# Design review of a minibinder against a Flavobacteriales YceI-like protein

Target, a YceI-like domain-containing protein from Flavobacteriales: MIKNLKTVWLATFVLLSSFSIKAQQKYQTREGVIAVIGSHMDSIVTASSNHLSVLINYETAEIGLSLDPTTLHTETDSLNVILINSSLKPVILKGKLNIPYVNTLEHPDQKLNFTAQLSMNKIIKIIYVNGELKHVAGSEIFSSLLTLNFKLQLKDFQIVVPEGWSDEITIQIYQAMLSK

Starting design, a 75-residue minibinder: MPREAIARRLKELYEANGGRLSFSRAIRLLQEDPEFRRKFRRLEREYGDEAFQFVAYFVIYGPDSPSEFEFRRPV

This is the structural model for those sequences.
């Protein structure tokens, strides 16, 4: 029956269209590792999470980061209680890398230096971000390793800094293994 | 040389902690020894945030990989 041929053709088209959607040039992780580096009374205090979400569009060089601060952990139980109760979520960074596209043919190391919008505590600020994209050889799953770093001032986001703590914190992203 | 001294210390800490060393634990343990606290602060003064990237590189690639990390020139 001719109607059965139309149904098969439509199902084939839907399957092919689904395959085309998977060919998008977006690479991501939900298990990126981020360190938040602060200072208390001349001592370095760090928090880290392995739940950083990263998305890069390789065609446009657009980047997005998202962190839930309640996933941050420290070596100090009292700070962990504060972080679990944090009301700062979500923390979002959006920007465009200082390269026209991510090169997947020659796999060069691509140094990054760009401005981005950081949204935290319902406040948006422009920050300078440094980093690098490195090719991950020998993996069928992961395409690249992203490292990023930048500084921010908590007062710029209207976050109260307790006595003895420095207002400046350093952010280091060091294990964002990106895949399709 | 602060870089080499810190790499050796990180390897010692890695081994003492059962072959596991997170970034936050590495930074805390380095600071607990006044000698290595001073050496790390000297590295930080010279290279800025790349001192932290050096420790992160160790955590990612393990004790045999720190020799492959190259500091960028100071700004």
């Amino acid at each position: 029956m001719i109607k059965n041929l139309k149904t098969v053709w439509l199902a084939t088209f839907v399957l092919l269209s689904s395959f085309s959607i998977k060919a998008q040039q977006k690479y991501q992780t939900r298990e990126g590792v981020i360190a938040v580096i602060g200072s208390h009374m001349d001592s370095i205090v760090t928090a880290s999470s392995n739940h950083l979400s990263v998305l890069i569009n390789y065609e446009t060089a657009e980047i997005g980061l998202s962190l839930d601060p309640t996933t941050l952990h420290t070596e100090t139980d009292s700070l962990n209680v504060i972080l679990i109760n944090s009301s700062l979520k979500p923390v979002i960074l959006k920007g465009k890398l200082n390269i026209p596209y991510v090169n997947t043919l020659e796999h060069p190391d691509q140094k990054l230096n760009f401005t981005a919008q950081l949204s935290m505590n319902k406040i948006i600020k422009i920050i300078y971000v440094n980093g690098e994209l490195k090719h991950v050889a020998g993996s069928e799953i992961f395409s690249s390793l992203l490292t990023l770093n930048f500084k921010l001032q908590l007062k710029d986001f209207q976050i109260v800094v307790p006595e003895g703590w420095s207002d400046e914190i350093t952010i280091q992203i060091y294990q964002a293994m990106l895949s399709k | 040389m602060p870089r080499e001294a810190i790499a050796r210390r990180l390897k010692e800490l890695y081994e003492a902690n059962g072959g596991r060393l997170s970034f936050s634990r590495a930074i805390r343990l380095l600071q607990e020894d006044p000698e290595f606290r001073r050496k790390f602060r000297r590295l930080e003064r010279e290279y800025g945030d790349e001192a932290f990237q050096f420790v992160a590189y160790f955590v990612i690639y393990g004790p045999d990989s720190p020799s492959e990390f190259e500091f960028r020139r100071p700004v």

The site is a stretch of target strands and adjoining loops. The strands present a largely hydrophobic surface of A35, I37, I44 and Y174, alongside the polar T46, K151, Q172 and Q175, while the loops add the acidic D42 and E75. The binder meets this surface with helices 2, 3 and 4.

All structures and effects on binding here are computed by a model, not measured. Each step makes one or more substitutions in the parent, meaning the best design so far.

## The hydrophobic strand surface

Step 1 makes F40->V in helix 3, where the phenylalanine rests against target I44. The variant ranks level with the parent and is not kept. Valine only grazes I44, the binder shifts, and its R37 and Q53 lose contact with target S43 and Q172, respectively. The ring may help set the pose without adding much to predicted binding.

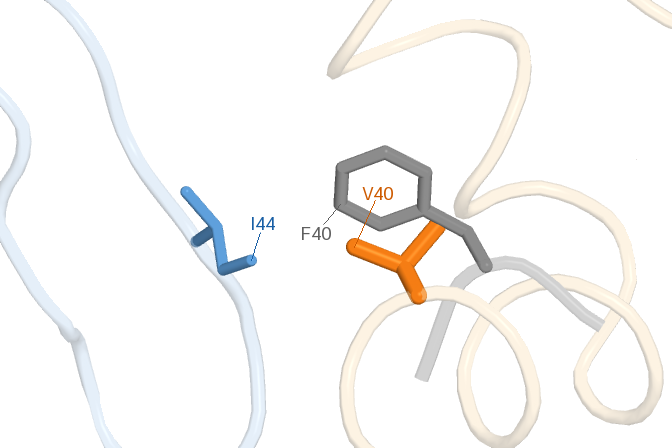
F40->V beside target I44, with the old side chain in gray, the new one in orange and the target in blue. These views use one predicted model apiece and draw its polar contacts as dashes; the discussion ignores those that don't recur across predictions.

Step 2 combines R25->I, F52->I and R72->N. In the parent, R25 forms a salt bridge with target E75, F52 lies against target I37 and I44, and R72 sits near the like-charged target K111. The combination ranks lower. The model cannot place it reliably, so any relief of repulsion is presumably outweighed by losing the salt bridge, the ring or both.

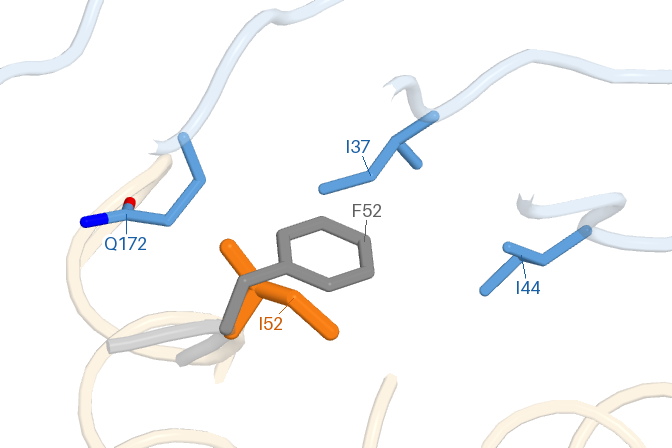
F52->I laid onto the parent's pose, near target I37, I44 and Q172.

Step 3 pairs F23->Y, at a ring touching target A35, I37 and Y174, with R25->E and F52->Y at the positions just described. The ranking is essentially unchanged, and the parent stays. The binder, however, docks differently: Y23 meets target A137, S139 and F142, Y52 also meets F142, and E25 has no stable partner. The tie therefore does not show that the original site tolerates these substitutions.

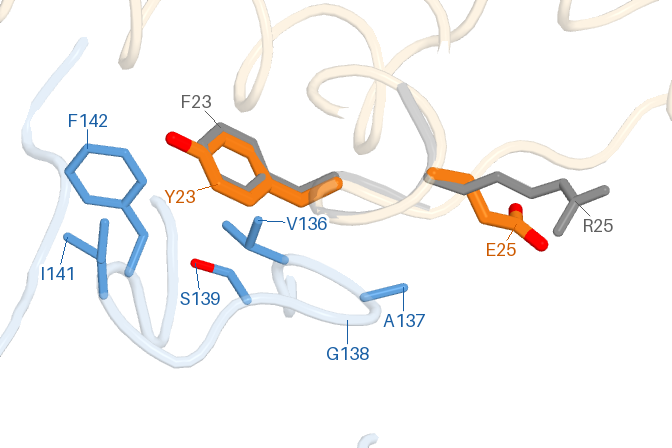
F23->Y and R25->E near target A137, S139 and F142, with the parent laid onto the new pose.

## Helix 2 and the target's E75 loop

Step 4 makes S24->N, replacing a serine that hydrogen bonds to target T46. This is predicted to improve binding greatly, and the variant becomes the parent. Asparagine keeps that bond, adds others to target S48 and the H73 backbone, and nestles against T46, A47 and E75. Its longer side chain, both donor and acceptor, appears to bridge strand and loop. Binder D49 also gains a backbone hydrogen bond with target Q172.

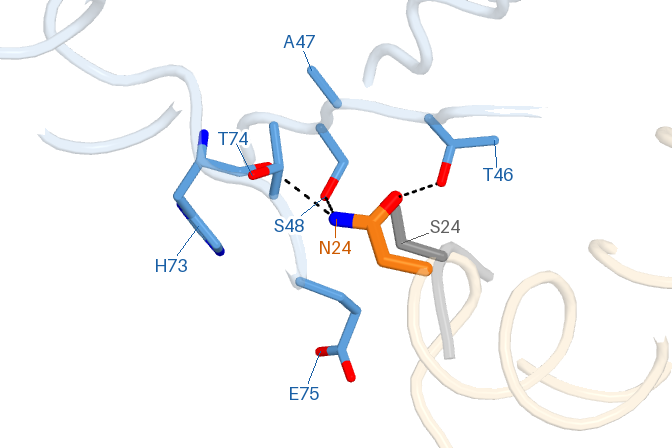
S24->N among target T46, A47, S48, H73 and E75.

Step 5 brings together S22->P, R28->V and F40->A. Loop residue S22 brushes target E75, R28 forms a salt bridge with it, and F40 contacts target I44. The variant ranks far lower and has no dependable placement. Proline may distort the approach to helix 2 while the smaller side chains give up contacts, but these effects cannot be separated.

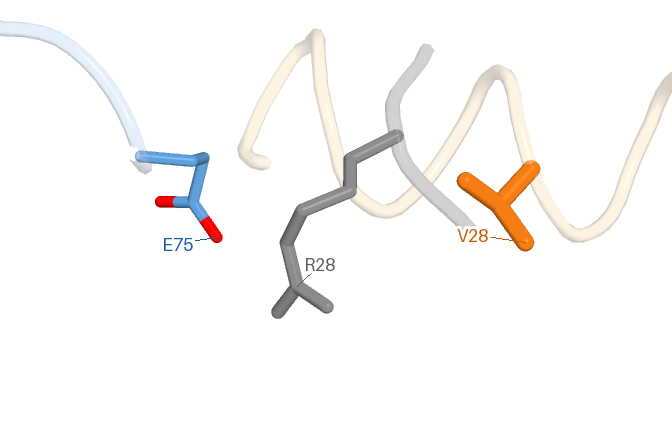
R28->V laid onto the parent's pose, beside target E75.

In step 6, R25->G removes a side chain that lies against target E75. The design ranks lower. Glycine hardly reaches E75, and the cost may reflect lost contact, lost positive charge near an acid, or a more flexible helix.

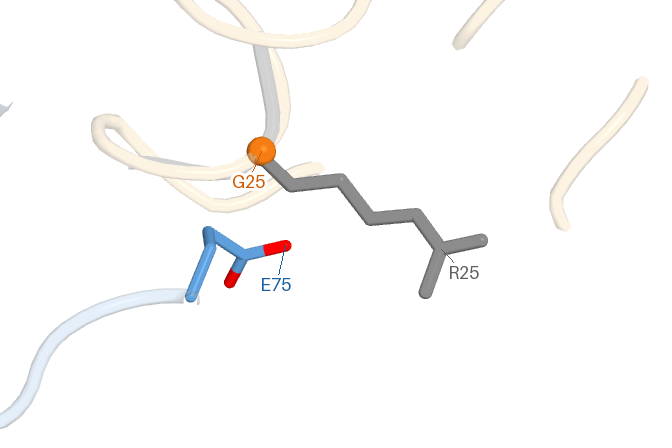
R25->G beside target E75.

Step 7 tries N24->Q, R28->L and A56->S, altering the strand-to-loop bridge, a salt bridge to target E75 and a contact with target Y174. Together they are predicted to impair binding. Q24 bonds to the backbones of target T46 and H73 but no longer to S48, L28 touches E75 without pairing charges, and S56 adds a hydrogen bond to target Q172. Glutamine may be too long here, though the lost arginine could equally be responsible.

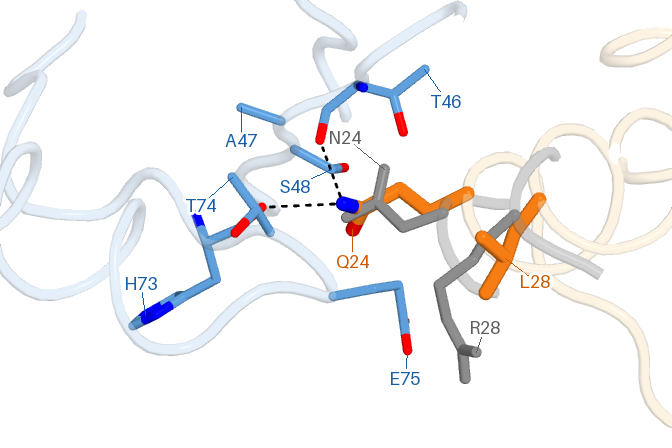
N24->Q and R28->L with target T46, S48, H73 and E75.

Step 8 makes only N24->D, at the amide linking target T46, S48 and H73. The result ranks far below the parent. Aspartate retains the bonds to T46 and S48 but loses the H73 bond and the close packing. Since the shapes are nearly identical, chemistry is the likely cause: a carboxylate cannot donate to a backbone carbonyl, and it brings negative charge near target E75.

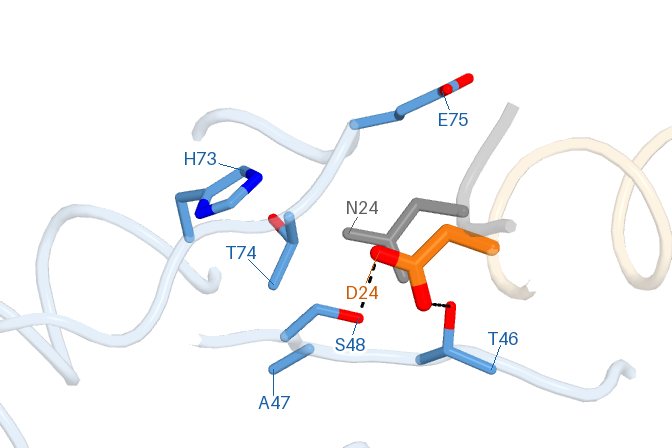
N24->D among target T46, S48, H73 and E75.

## The target's D42 loop and Y174 strand

Step 9 combines R28->L, R37->G and I60->L. R28 pairs with target E75, R37 hydrogen bonds to target S43 and the D42 backbone, and I60 leans on target Y174 and Q175. Predicted binding is severely impaired, and the model finds no convincing arrangement. Removing arginines beside both acidic loops is a plausible cause, although the leucine at 60 may contribute.

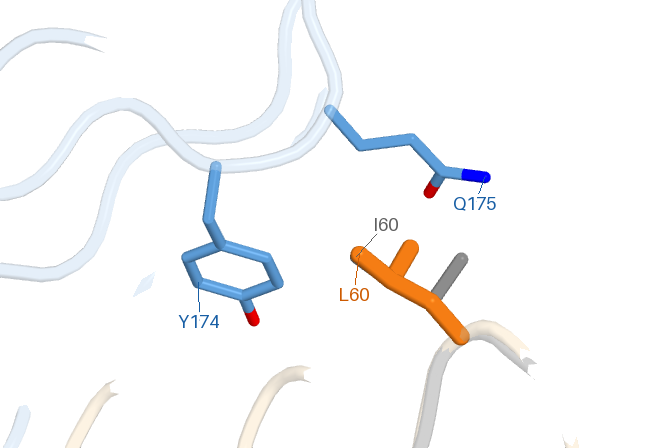
I60->L laid onto the parent's pose, near target Y174 and Q175.

Step 10 makes R37->K, E44->I and I60->E. R37 and I60 hold the contacts just described, while binder E44 only skims target I44. The variant ranks higher, and all three substitutions carry forward. K37 preserves the arginine's hydrogen bonds and adds a salt bridge to target D42, and E60 hydrogen bonds to target Q175. The new isoleucine remains marginal. The polar gains may outweigh the packing lost at target Y174 and I44, but no single substitution can be credited.

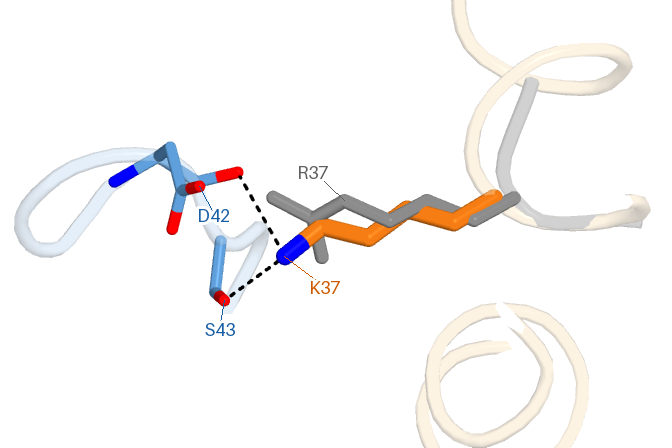
R37->K beside target D42 and S43.

Step 11 introduces A56->W, E60->I and V75->Q. A56 touches target Y174, E60 bonds to target Q175, and the binder's terminal V75 has no lasting contact. This set is predicted to improve binding and becomes the parent. W56 spreads across target V33, A35 and Y174, the restored I60 and binder Q53 both meet Y174, and binder Y61 now hydrogen bonds to Q175. Broader hydrophobic coverage by the indole is a reasonable explanation, though it is not tested alone. Binder Q75 stays unengaged.

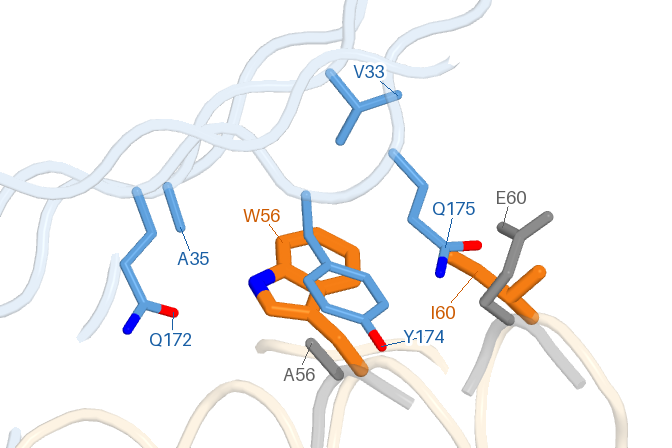
A56->W and E60->I with target V33, A35, Y174 and Q175.

Step 12 applies R28->A, Q53->M and W56->Y. R28 pairs with target E75, Q53 touches target Y174, and W56 covers target V33, A35 and Y174. The design ranks lower. M53 keeps its contact, but A28 cannot form the salt bridge, and Y56 leaves A35 and bonds to target Q175, which loses its bond to binder Y61. Either the smaller ring or the missing charge could account for the drop.

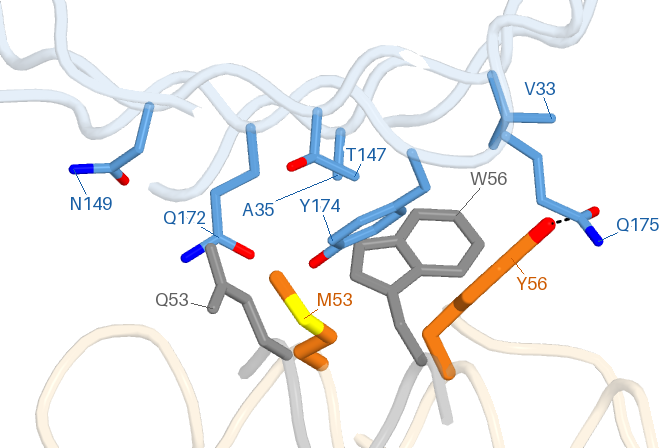
W56->Y and Q53->M near target V33, A35, Y174 and Q175.

Step 13 makes R28->I, I60->F and Y61->H, at residues that engage target E75, Y174 and Q175, respectively. It ranks much lower than the parent. I28 touches E75 without a salt bridge, F60 moves from Y174 to Q175, and H61 has no consistent partner. Weakening both flanks of the interface at once probably explains the large loss.

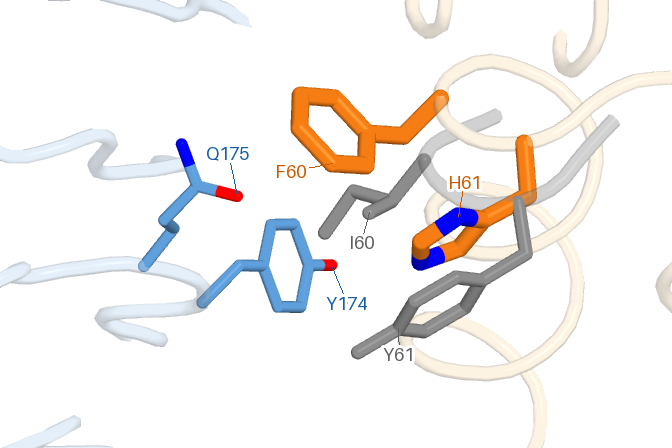
I60->F and Y61->H beside target Y174 and Q175.

## The core around target I37 and its polar rim

Step 14 tests F52->S, at the helix 4 ring that covers target I37 and I44. The substitution is predicted to impair binding sharply. Serine finds a hydrogen bond to target Q172 but abandons both isoleucines, and binder F23, N24 and W56 each lose some packing. The ring seems to seat the surrounding interface in a way that a small polar residue cannot.

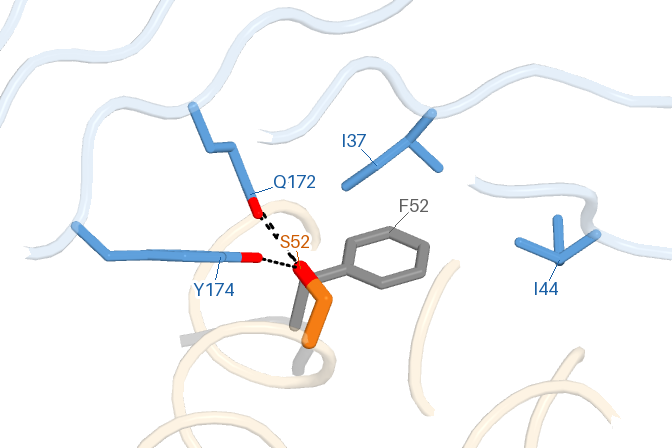
F52->S among target I37, I44, Q172 and Y174.

Step 15 changes consecutive residues with F23->N, N24->D and R25->A. F23 lies against target A35, I37 and T46, N24 bridges strand and loop, and R25 pairs with target E75. The variant ranks far lower, with its position on the target unresolved. Aspartate is already costly alone in step 8, and losing the neighboring ring and charge probably compounds the problem.

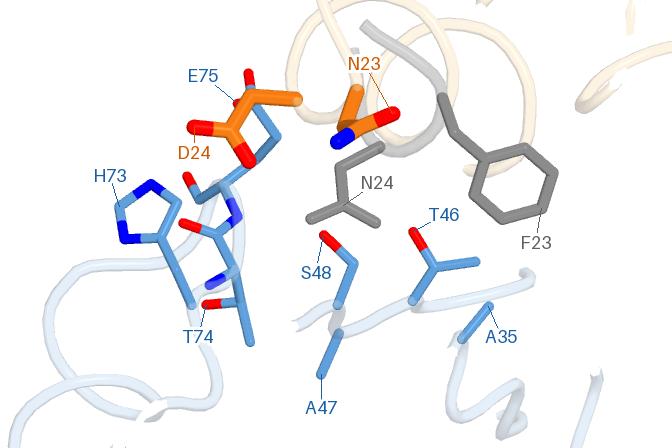
N24->D and F23->N laid onto the parent's pose, near target A35, T46, S48 and E75.

In step 16, D49->S replaces an aspartate that forms a salt bridge with target K151 and a hydrogen bond with target N149. The design ranks lower. Serine still touches N149 and keeps the backbone bond with target Q172, but loses the salt bridge and the N149 bond. This suggests that the carboxylate itself is useful here.

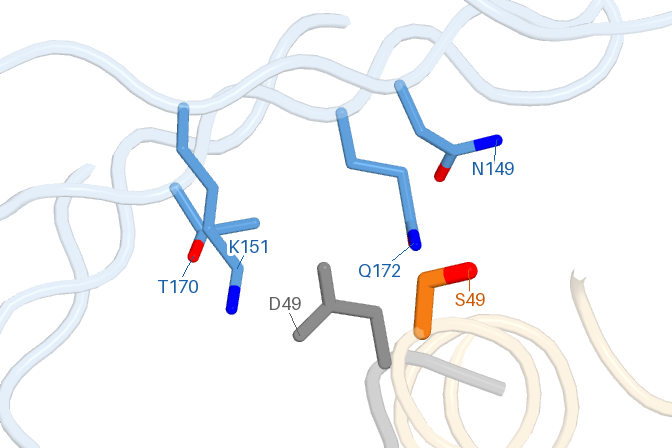
D49->S near target N149, K151 and Q172.

Step 17 combines Q31->N, K37->S and R41->I. Q31 hydrogen bonds to the backbone of target I44, K37 engages target D42 and S43, and R41 just reaches D42. Binding is predicted to be impaired. N31 touches target I44 without the hydrogen bond, and neither S37 nor I41 holds a contact. Shorter reach and lost positive charge are the likely reasons.

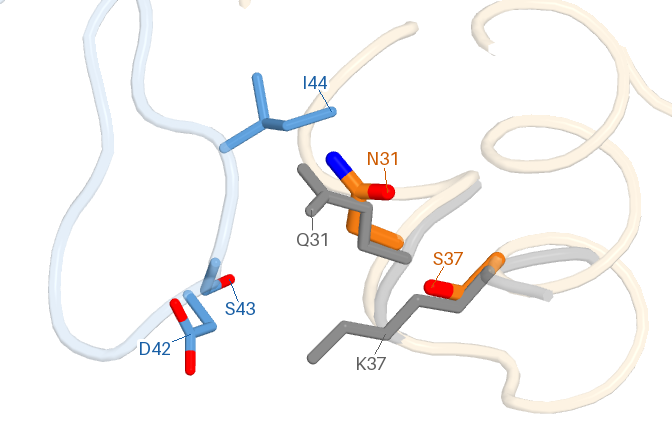
Q31->N and K37->S beside target D42, S43 and I44.

Step 18 makes Q31->L, F52->L and Q53->V, where Q31 bonds to the target I44 backbone, F52 covers target I37 and I44, and Q53 meets target Y174. The variant ranks far below the parent. No trustworthy pose emerges, so contacts cannot explain the result, although leucine offers neither glutamine's amide nor phenylalanine's broad face.

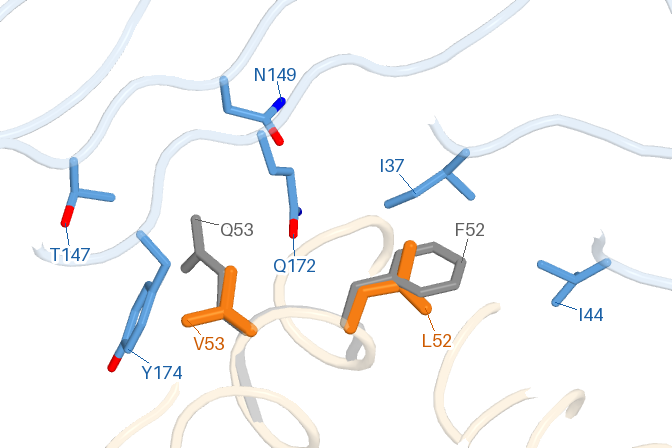
F52->L and Q53->V laid onto the parent's pose, near target I37, I44 and Y174.

## The whole interface

The best design overall comes from step 11: MPREAIARRLKELYEANGGRLSFNRAIRLLQEDPEFKRKFRRLIREYGDEAFQFVWYFVIYGPDSPSEFEFRRPQ

It carries S24->N, R37->K, E44->I, A56->W and V75->Q, ranks far higher than the starting design, and has a confidently predicted interface.

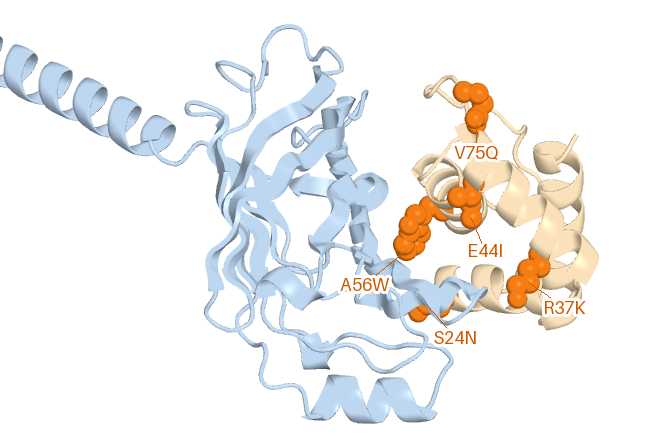
The final complex, with the target in pale blue, the binder in pale orange and the side chains that differ from the start as orange spheres.

The predictions favor large hydrophobic side chains over the target's strands. F52 against target I37 and I44 has the most direct support, while the case for binder F23 and W56, and for I60 and Y61 beside target Y174 and Q175, rests on contacts and combined substitutions. At binder position 24 they favor asparagine, whose neutral amide links target T46, S48 and H73.

Around that core, the predictions favor complementary charges: R25 and R28 at target E75, K37 at target D42, and D49 at target K151, with Q31 reaching the target I44 backbone. Of these, only positions 25 and 49 are tested alone. Binder position 40 tolerates valine, and positions 44 and 75 make little or no contact.

The changes to avoid, on these predictions, are an acid at 24, a small polar residue at 52, and trimming the charged side chains at the rim. A new hydrogen bond should not be expected to repay the loss of core packing.